Biochemist: A glycine in a helix, with no side chain to cover the backbone, marks this site on a stress responsive A/B barrel domain protein from Actinomycetes.

The target is: MNESQFMHVVAFTLKPGVSREDPRAQAAATITSGHPAAIPEIATWYCGWDITHRPDSADFLLVSTFDTAADCETFQSHPEHQRGKEAWRQIATWMVADILPCGGEHS

The starting minibinder is: SLKELFEEALAYLESGDLQQAAARRIFRKLNDKGVFETLQKYKDNPELFKAYIAVMQFLIAKGAKGAKPASDEEVERIKENTRLLIAAN

Backbone model:
Amino acid sequence: MNESQFMHVVAFTLKPGVSREDPRAQAAATITSGHPAAIPEIATWYCGWDITHRPDSADFLLVSTFDTAADCETFQSHPEHQRGKEAWRQIATWMVADILPCGGEHS
Amino acid sequence: SLKELFEEALAYLESGDLQQAAARRIFRKLNDKGVFETLQKYKDNPELFKAYIAVMQFLIAKGAKGAKPASDEEVERIKENTRLLIAAN
């Protein structure tokens, strides 16, 4: 089984006054959801709106994997990723974590 | 035009052969027309707003590596959404 080791996680928080129903927010989410169709370096891609609405919840989460850090860097420079990032910049702030995941079922 | 692209999407959905490359191509053309601009156009019509998102998400899923087959029910729902979009444009 091919296992991608580099995980890139982004948690977006909408700026004050921006609702999830705002066309800007829905456009940013739609553009981000479409990155795997345009960016071959992406190995796995999961994203979606937060459903619990806790005081410390983010609004939108992206979880992605890449075979290597270099593939992630290529993704980050890709014009479609830059287009998505610009869409989010207008309406959100975000936190990034790049990790080598712990755990998973072995043996 | 948007209408022509939605007609292309409907033809794809009706083809019986939902190939990944075709889904990616149609998505790319719709994405190039401007996702925000299209959603802004439909901001006061929840039915069209939701239909557009559903069509885009379906194409994204079919264009993804390892895409799962869609059920007949899902395909028919997306065809209905696509017909609404064609009629509106």

Structural biologist: That glycine is target G34, and binder helices 2, 3 and 4 meet the surface in and around its helix. All structures and binding effects here are inferred by computation, not observed.

Biochemist: In the first round, might F to Y at binder position 27 be expected to weaken binding?

Structural biologist: No; it should bind better, and it becomes the running best. Both rings reach from helix 2 to lie against target G34, where a flat side chain has room. The hydroxyl has no evident partner, so the cause is unclear. Elsewhere, binder L39 gains target P23 and binder Q57 hydrogen-bonds to target S33, while binder F36 loses target A27.

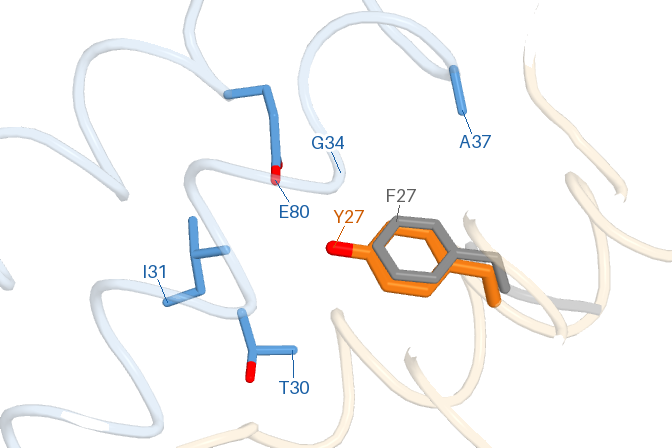
F to Y at position 27 near target G34 and A37, with the old side chain gray, the new one orange and target residues blue. Throughout, dashed lines are the polar contacts of just the one model drawn; the text goes by what most predictions agree on, which may be fewer bonds.

Biochemist: Is predicted binding worse or better with Y to I at position 27 and R to I at 28?

Structural biologist: Far worse, so neither stays. Binder Y27 covers target G34 and binder R28 grazes target A38, but the variant cannot be placed reliably. A branched isoleucine may substitute poorly for a ring, though either edit could be responsible.

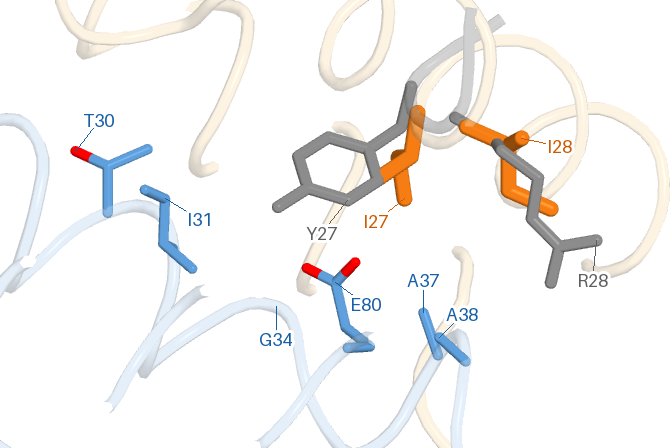
Y to I at position 27 and R to I at 28, near target G34, A37 and A38.

Biochemist: Is F to L at position 36 tolerated without loss of predicted affinity?

Structural biologist: Yes, and modelled affinity even improves, so the edit stays. On helix 3, leucine keeps the ring's contacts with target P23 and R24 and recovers target A27. The smaller side chain probably fits this patch more easily.

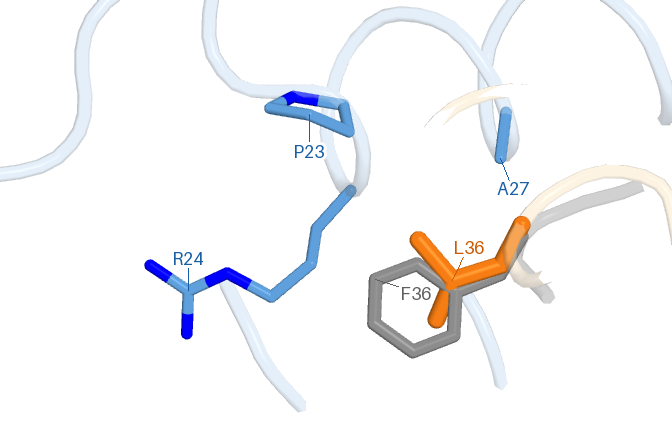
F to L at position 36, beside target P23, R24 and A27.

Biochemist: Might L to G at position 39 with I to L at 60 be expected to bind more poorly?

Structural biologist: Yes, much poorer binding is expected, and both are dropped. Binder L39, on helix 3, rests against target Q26 and A27, and binder I60, on helix 4, against target S33 and G34. No dependable arrangement emerges afterward. Glycine removes a greasy side chain and can loosen a helix, but the reshaping at 60 may matter too.

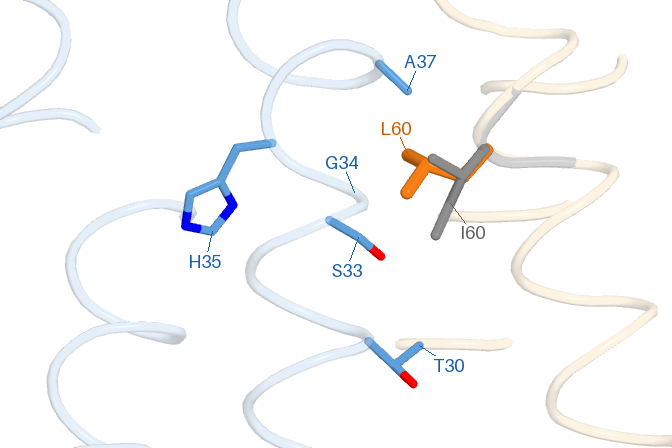
I to L at position 60 near target S33 and G34, with the variant overlaid on the earlier design's pose.

Biochemist: Is modelled binding worse or better with N to I at position 31?

Structural biologist: Neither; it is about unchanged, and asparagine stays. This helix 2 position trades a hydrogen bond to target E80 for packing against target R83. Binder R28 gains a salt bridge to target E80 but also approaches the like charge of target R83, so gains and costs may cancel.

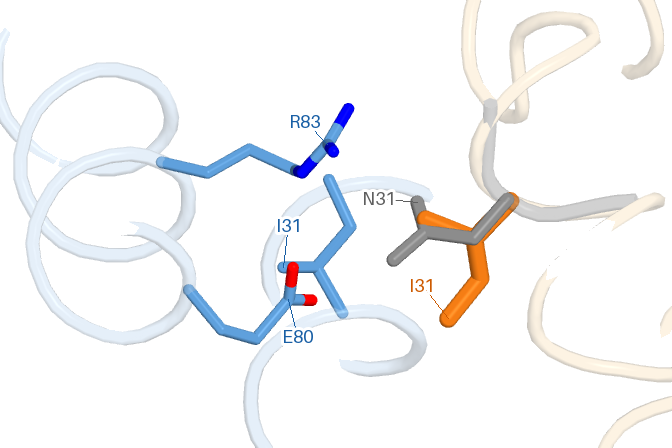
N to I at position 31, near target I31, E80 and R83.

Biochemist: Are R to L at position 28 and Q to N at 57 predicted to be tolerated?

Structural biologist: Yes, and affinity should even improve, so both join the running best. Binder R28 has no consistent partner, whereas leucine settles against target A38, a natural nonpolar match. On helix 4, the shorter binder N57 gives up the hydrogen bond to target S33 and only brushes it. The gain belongs to the pair, since neither edit appears alone.

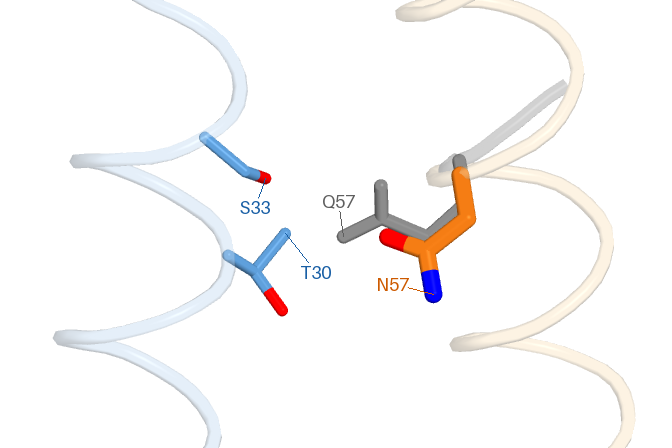
Q to N at position 57, beside target T30 and S33.

Biochemist: Should we expect poorer binding from N to Y at position 31 with L to R at 39?

Structural biologist: Yes, far poorer in the prediction, so the running best stands. Binder N31 hydrogen-bonds to target E80, and binder L39 meets target Q26 and A27; their replacements have no trustworthy placement. Added bulk at 31 or a charge in the packing at 39 could each be disruptive.

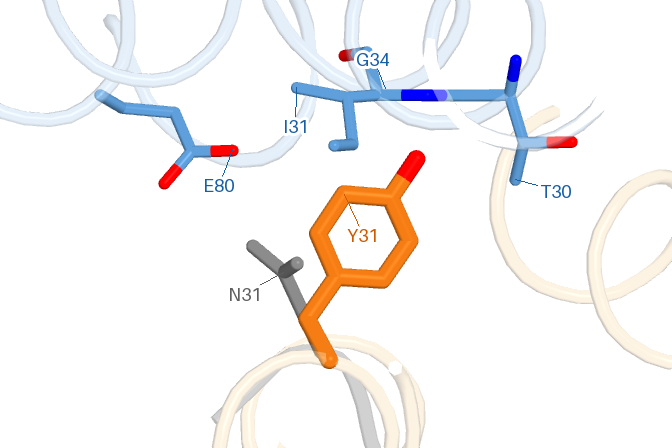
N to Y at position 31 near target I31 and E80, with the variant overlaid on the earlier design's pose.

Biochemist: Does G to I at position 63 make computed binding worse or better?

Structural biologist: Better, and it is carried forward. The glycine on helix 4 makes no lasting contact, while isoleucine reaches target P36 and A37, plausibly burying their nonpolar surfaces. Binder R24 also gains a hydrogen bond to the backbone of target A37, and binder L28 now touches that alanine.

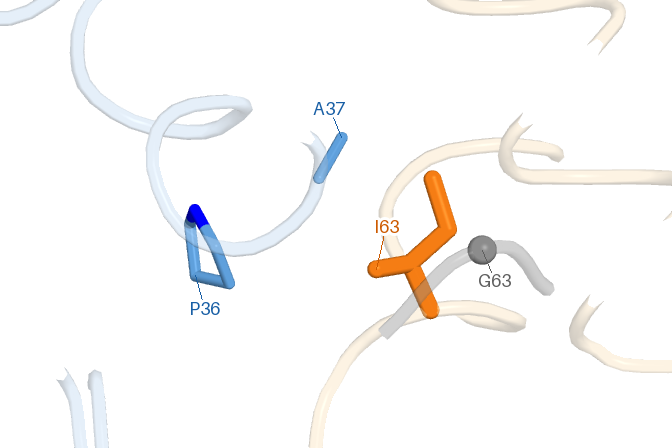
G to I at position 63, beside target P36 and A37.

Biochemist: Are R to W at position 24 and L to I at 39 tolerated without loss of predicted affinity?

Structural biologist: No, a large loss is predicted, and neither is kept. Binder R24, on helix 2, holds target A37 by packing and its backbone hydrogen bond, while binder L39 spans target P23, Q26 and A27. The variant's position is uncertain. Tryptophan may not reproduce that bond, and isoleucine branches nearer the backbone than leucine, but their effects cannot be separated.

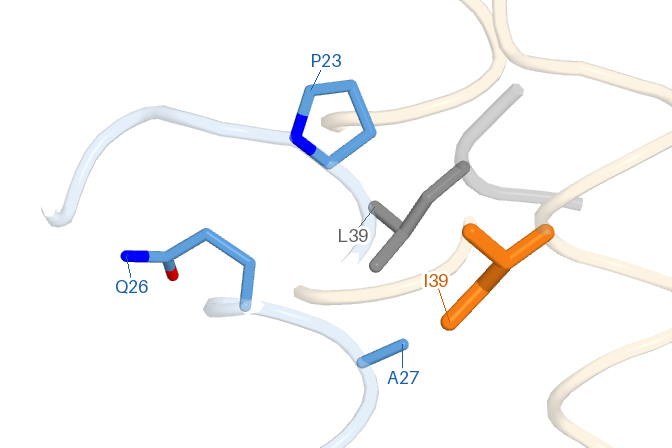
L to I at position 39, beside target P23, Q26 and A27.

Biochemist: Might Y to A at position 27 with I to V at 53 be expected to weaken binding?

Structural biologist: Yes, much weaker binding is expected, so both are discarded. Binder Y27 now covers target G34 and A37, and binder I53, on helix 4, leans on target Q26. Both edits trim packing surface, a plausible cost, though there is no reliable model of the new contacts.

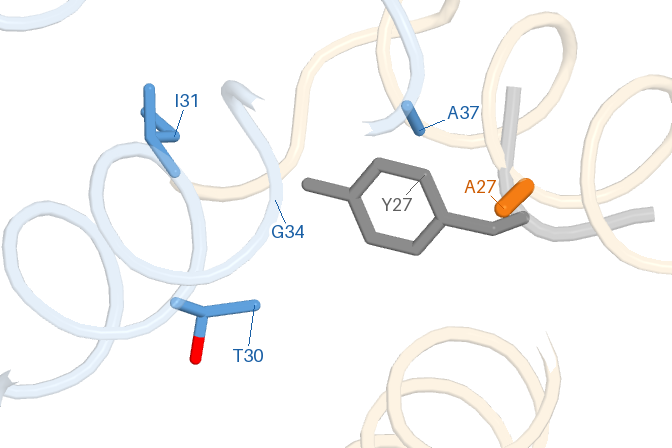
Y to A at position 27, near target T30, I31, G34 and A37.

Biochemist: Is predicted binding worse or better with Q to M at position 40?

Structural biologist: Neither; it is much the same, so glutamine remains. On helix 3, methionine turns a glancing touch on target P23 into real packing, but that extra contact apparently adds little.

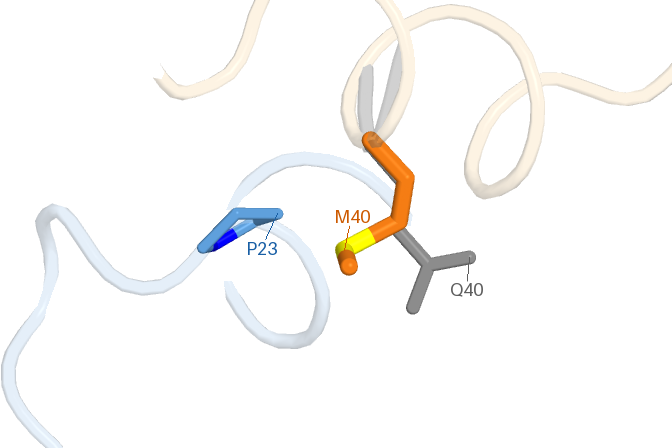
Q to M at position 40, beside target P23.

Biochemist: Does modelled affinity hold up with L to F at position 36 and L to A at 39?

Structural biologist: No, it is predicted to fall sharply, and both leucines stay. They share target P23 and A27, but in the variant the binder shifts: its F36 meets target A87 and Q90, and its A39 has no stable partner. Binder V35 leaves target A27 and T30, and binder N31 loses its bond to target R83, while binder N57 and I60 pick up target T30. Earlier designs hold their position with F36, which casts suspicion on the alanine without isolating it.

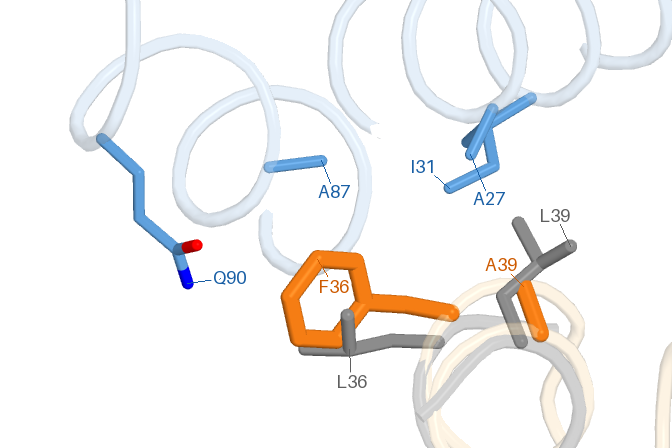
L to F at position 36 and L to A at 39, with target A27, I31, A87 and Q90 and the old binder overlaid on the new pose.

Biochemist: Might I to K at position 53 be expected to bind more poorly?

Structural biologist: No; binding should be similar, and isoleucine is retained. Lysine still lies against target Q26 and adds a hydrogen bond to it. Its hydrocarbon stem probably stands in for isoleucine, while the bond may gain little over bonding to water.

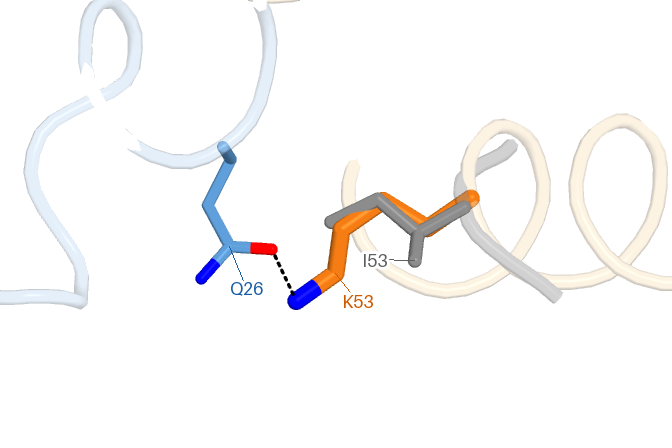
I to K at position 53, beside target Q26.

Biochemist: Is computed binding worse or better with I to G at position 60?

Structural biologist: Worse, so the running best is unchanged. Isoleucine fits against target S33 and G34, whereas glycine only skims that stretch, and binder L28 loses target A37. Lost packing and a more flexible helix are both plausible causes.

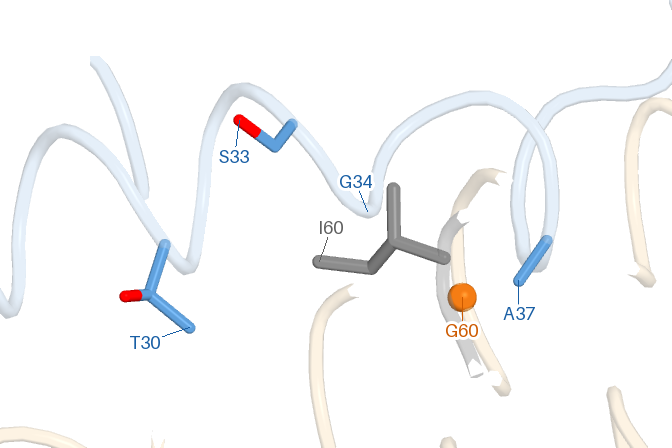
I to G at position 60, near target T30, S33, G34 and A37.

Biochemist: Are L to I at position 28 and F to R at 49 predicted to be tolerated?

Structural biologist: No, much of the modelled affinity is lost, and neither stays. Binder I28 fails to keep leucine's hold on target A37 and A38. On helix 4, binder F49 covers target P23 and Q26, but arginine keeps only the proline. Binder R24 also loses its packing against target A37. Both ends of the interface thin out, so either edit may contribute.

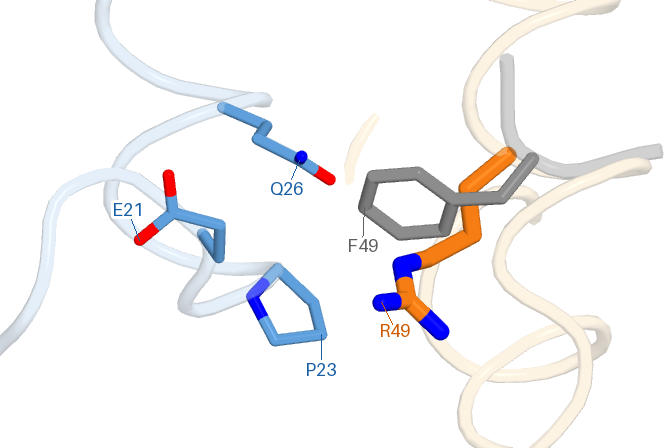
F to R at position 49, near target E21, P23 and Q26.

Biochemist: Might I to M at position 63 be expected to weaken binding?

Structural biologist: No; it should be similar, and isoleucine stays. Methionine keeps target A37 and exchanges target P36 for G34, suggesting that either nonpolar shape can cover this patch.

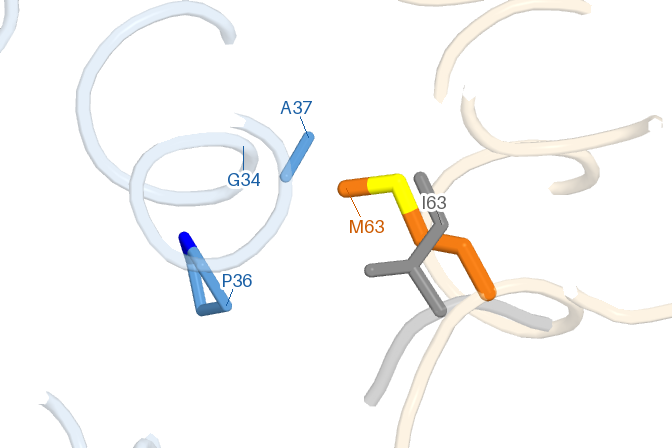
I to M at position 63, beside target G34, P36 and A37.

Biochemist: Which design comes out best overall?

Structural biologist: The one with F to Y at position 27, R to L at 28, F to L at 36, Q to N at 57 and G to I at 63. It is predicted to bind far better than the start, with a confidently modelled interface.

Its sequence is: SLKELFEEALAYLESGDLQQAAARRIYLKLNDKGVLETLQKYKDNPELFKAYIAVMNFLIAKIAKGAKPASDEEVERIKENTRLLIAAN

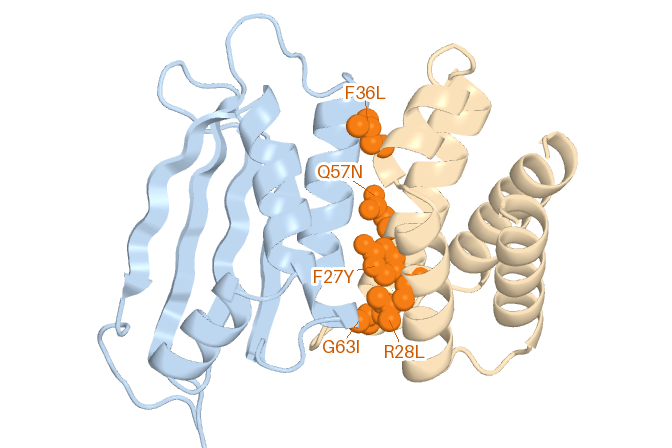
The final complex, with the target pale blue, the binder pale orange and side chains that differ from the start as orange spheres.

Biochemist: So what does this target want from a binder?

Structural biologist: The predictions favor mostly nonpolar cover along its helical surface. Around target G34 to A38, that means tyrosine at binder position 27, leucine at 28, isoleucine at 60, and isoleucine or methionine at 63. Around target P23 to A27, they favor binder L36, L39 and F49, with isoleucine or lysine at 53. Binder V35 and M56 cover target T30 in between, while binder R24 bonds to the backbone of target A37 and binder N31 to target E80 and R83.

They argue against glycine at binder position 60 and phenylalanine at 36. Replacing binder L39, removing the ring at 27, or combining isoleucine at 28 with arginine at 49 also looks costly, though all that evidence comes from paired edits.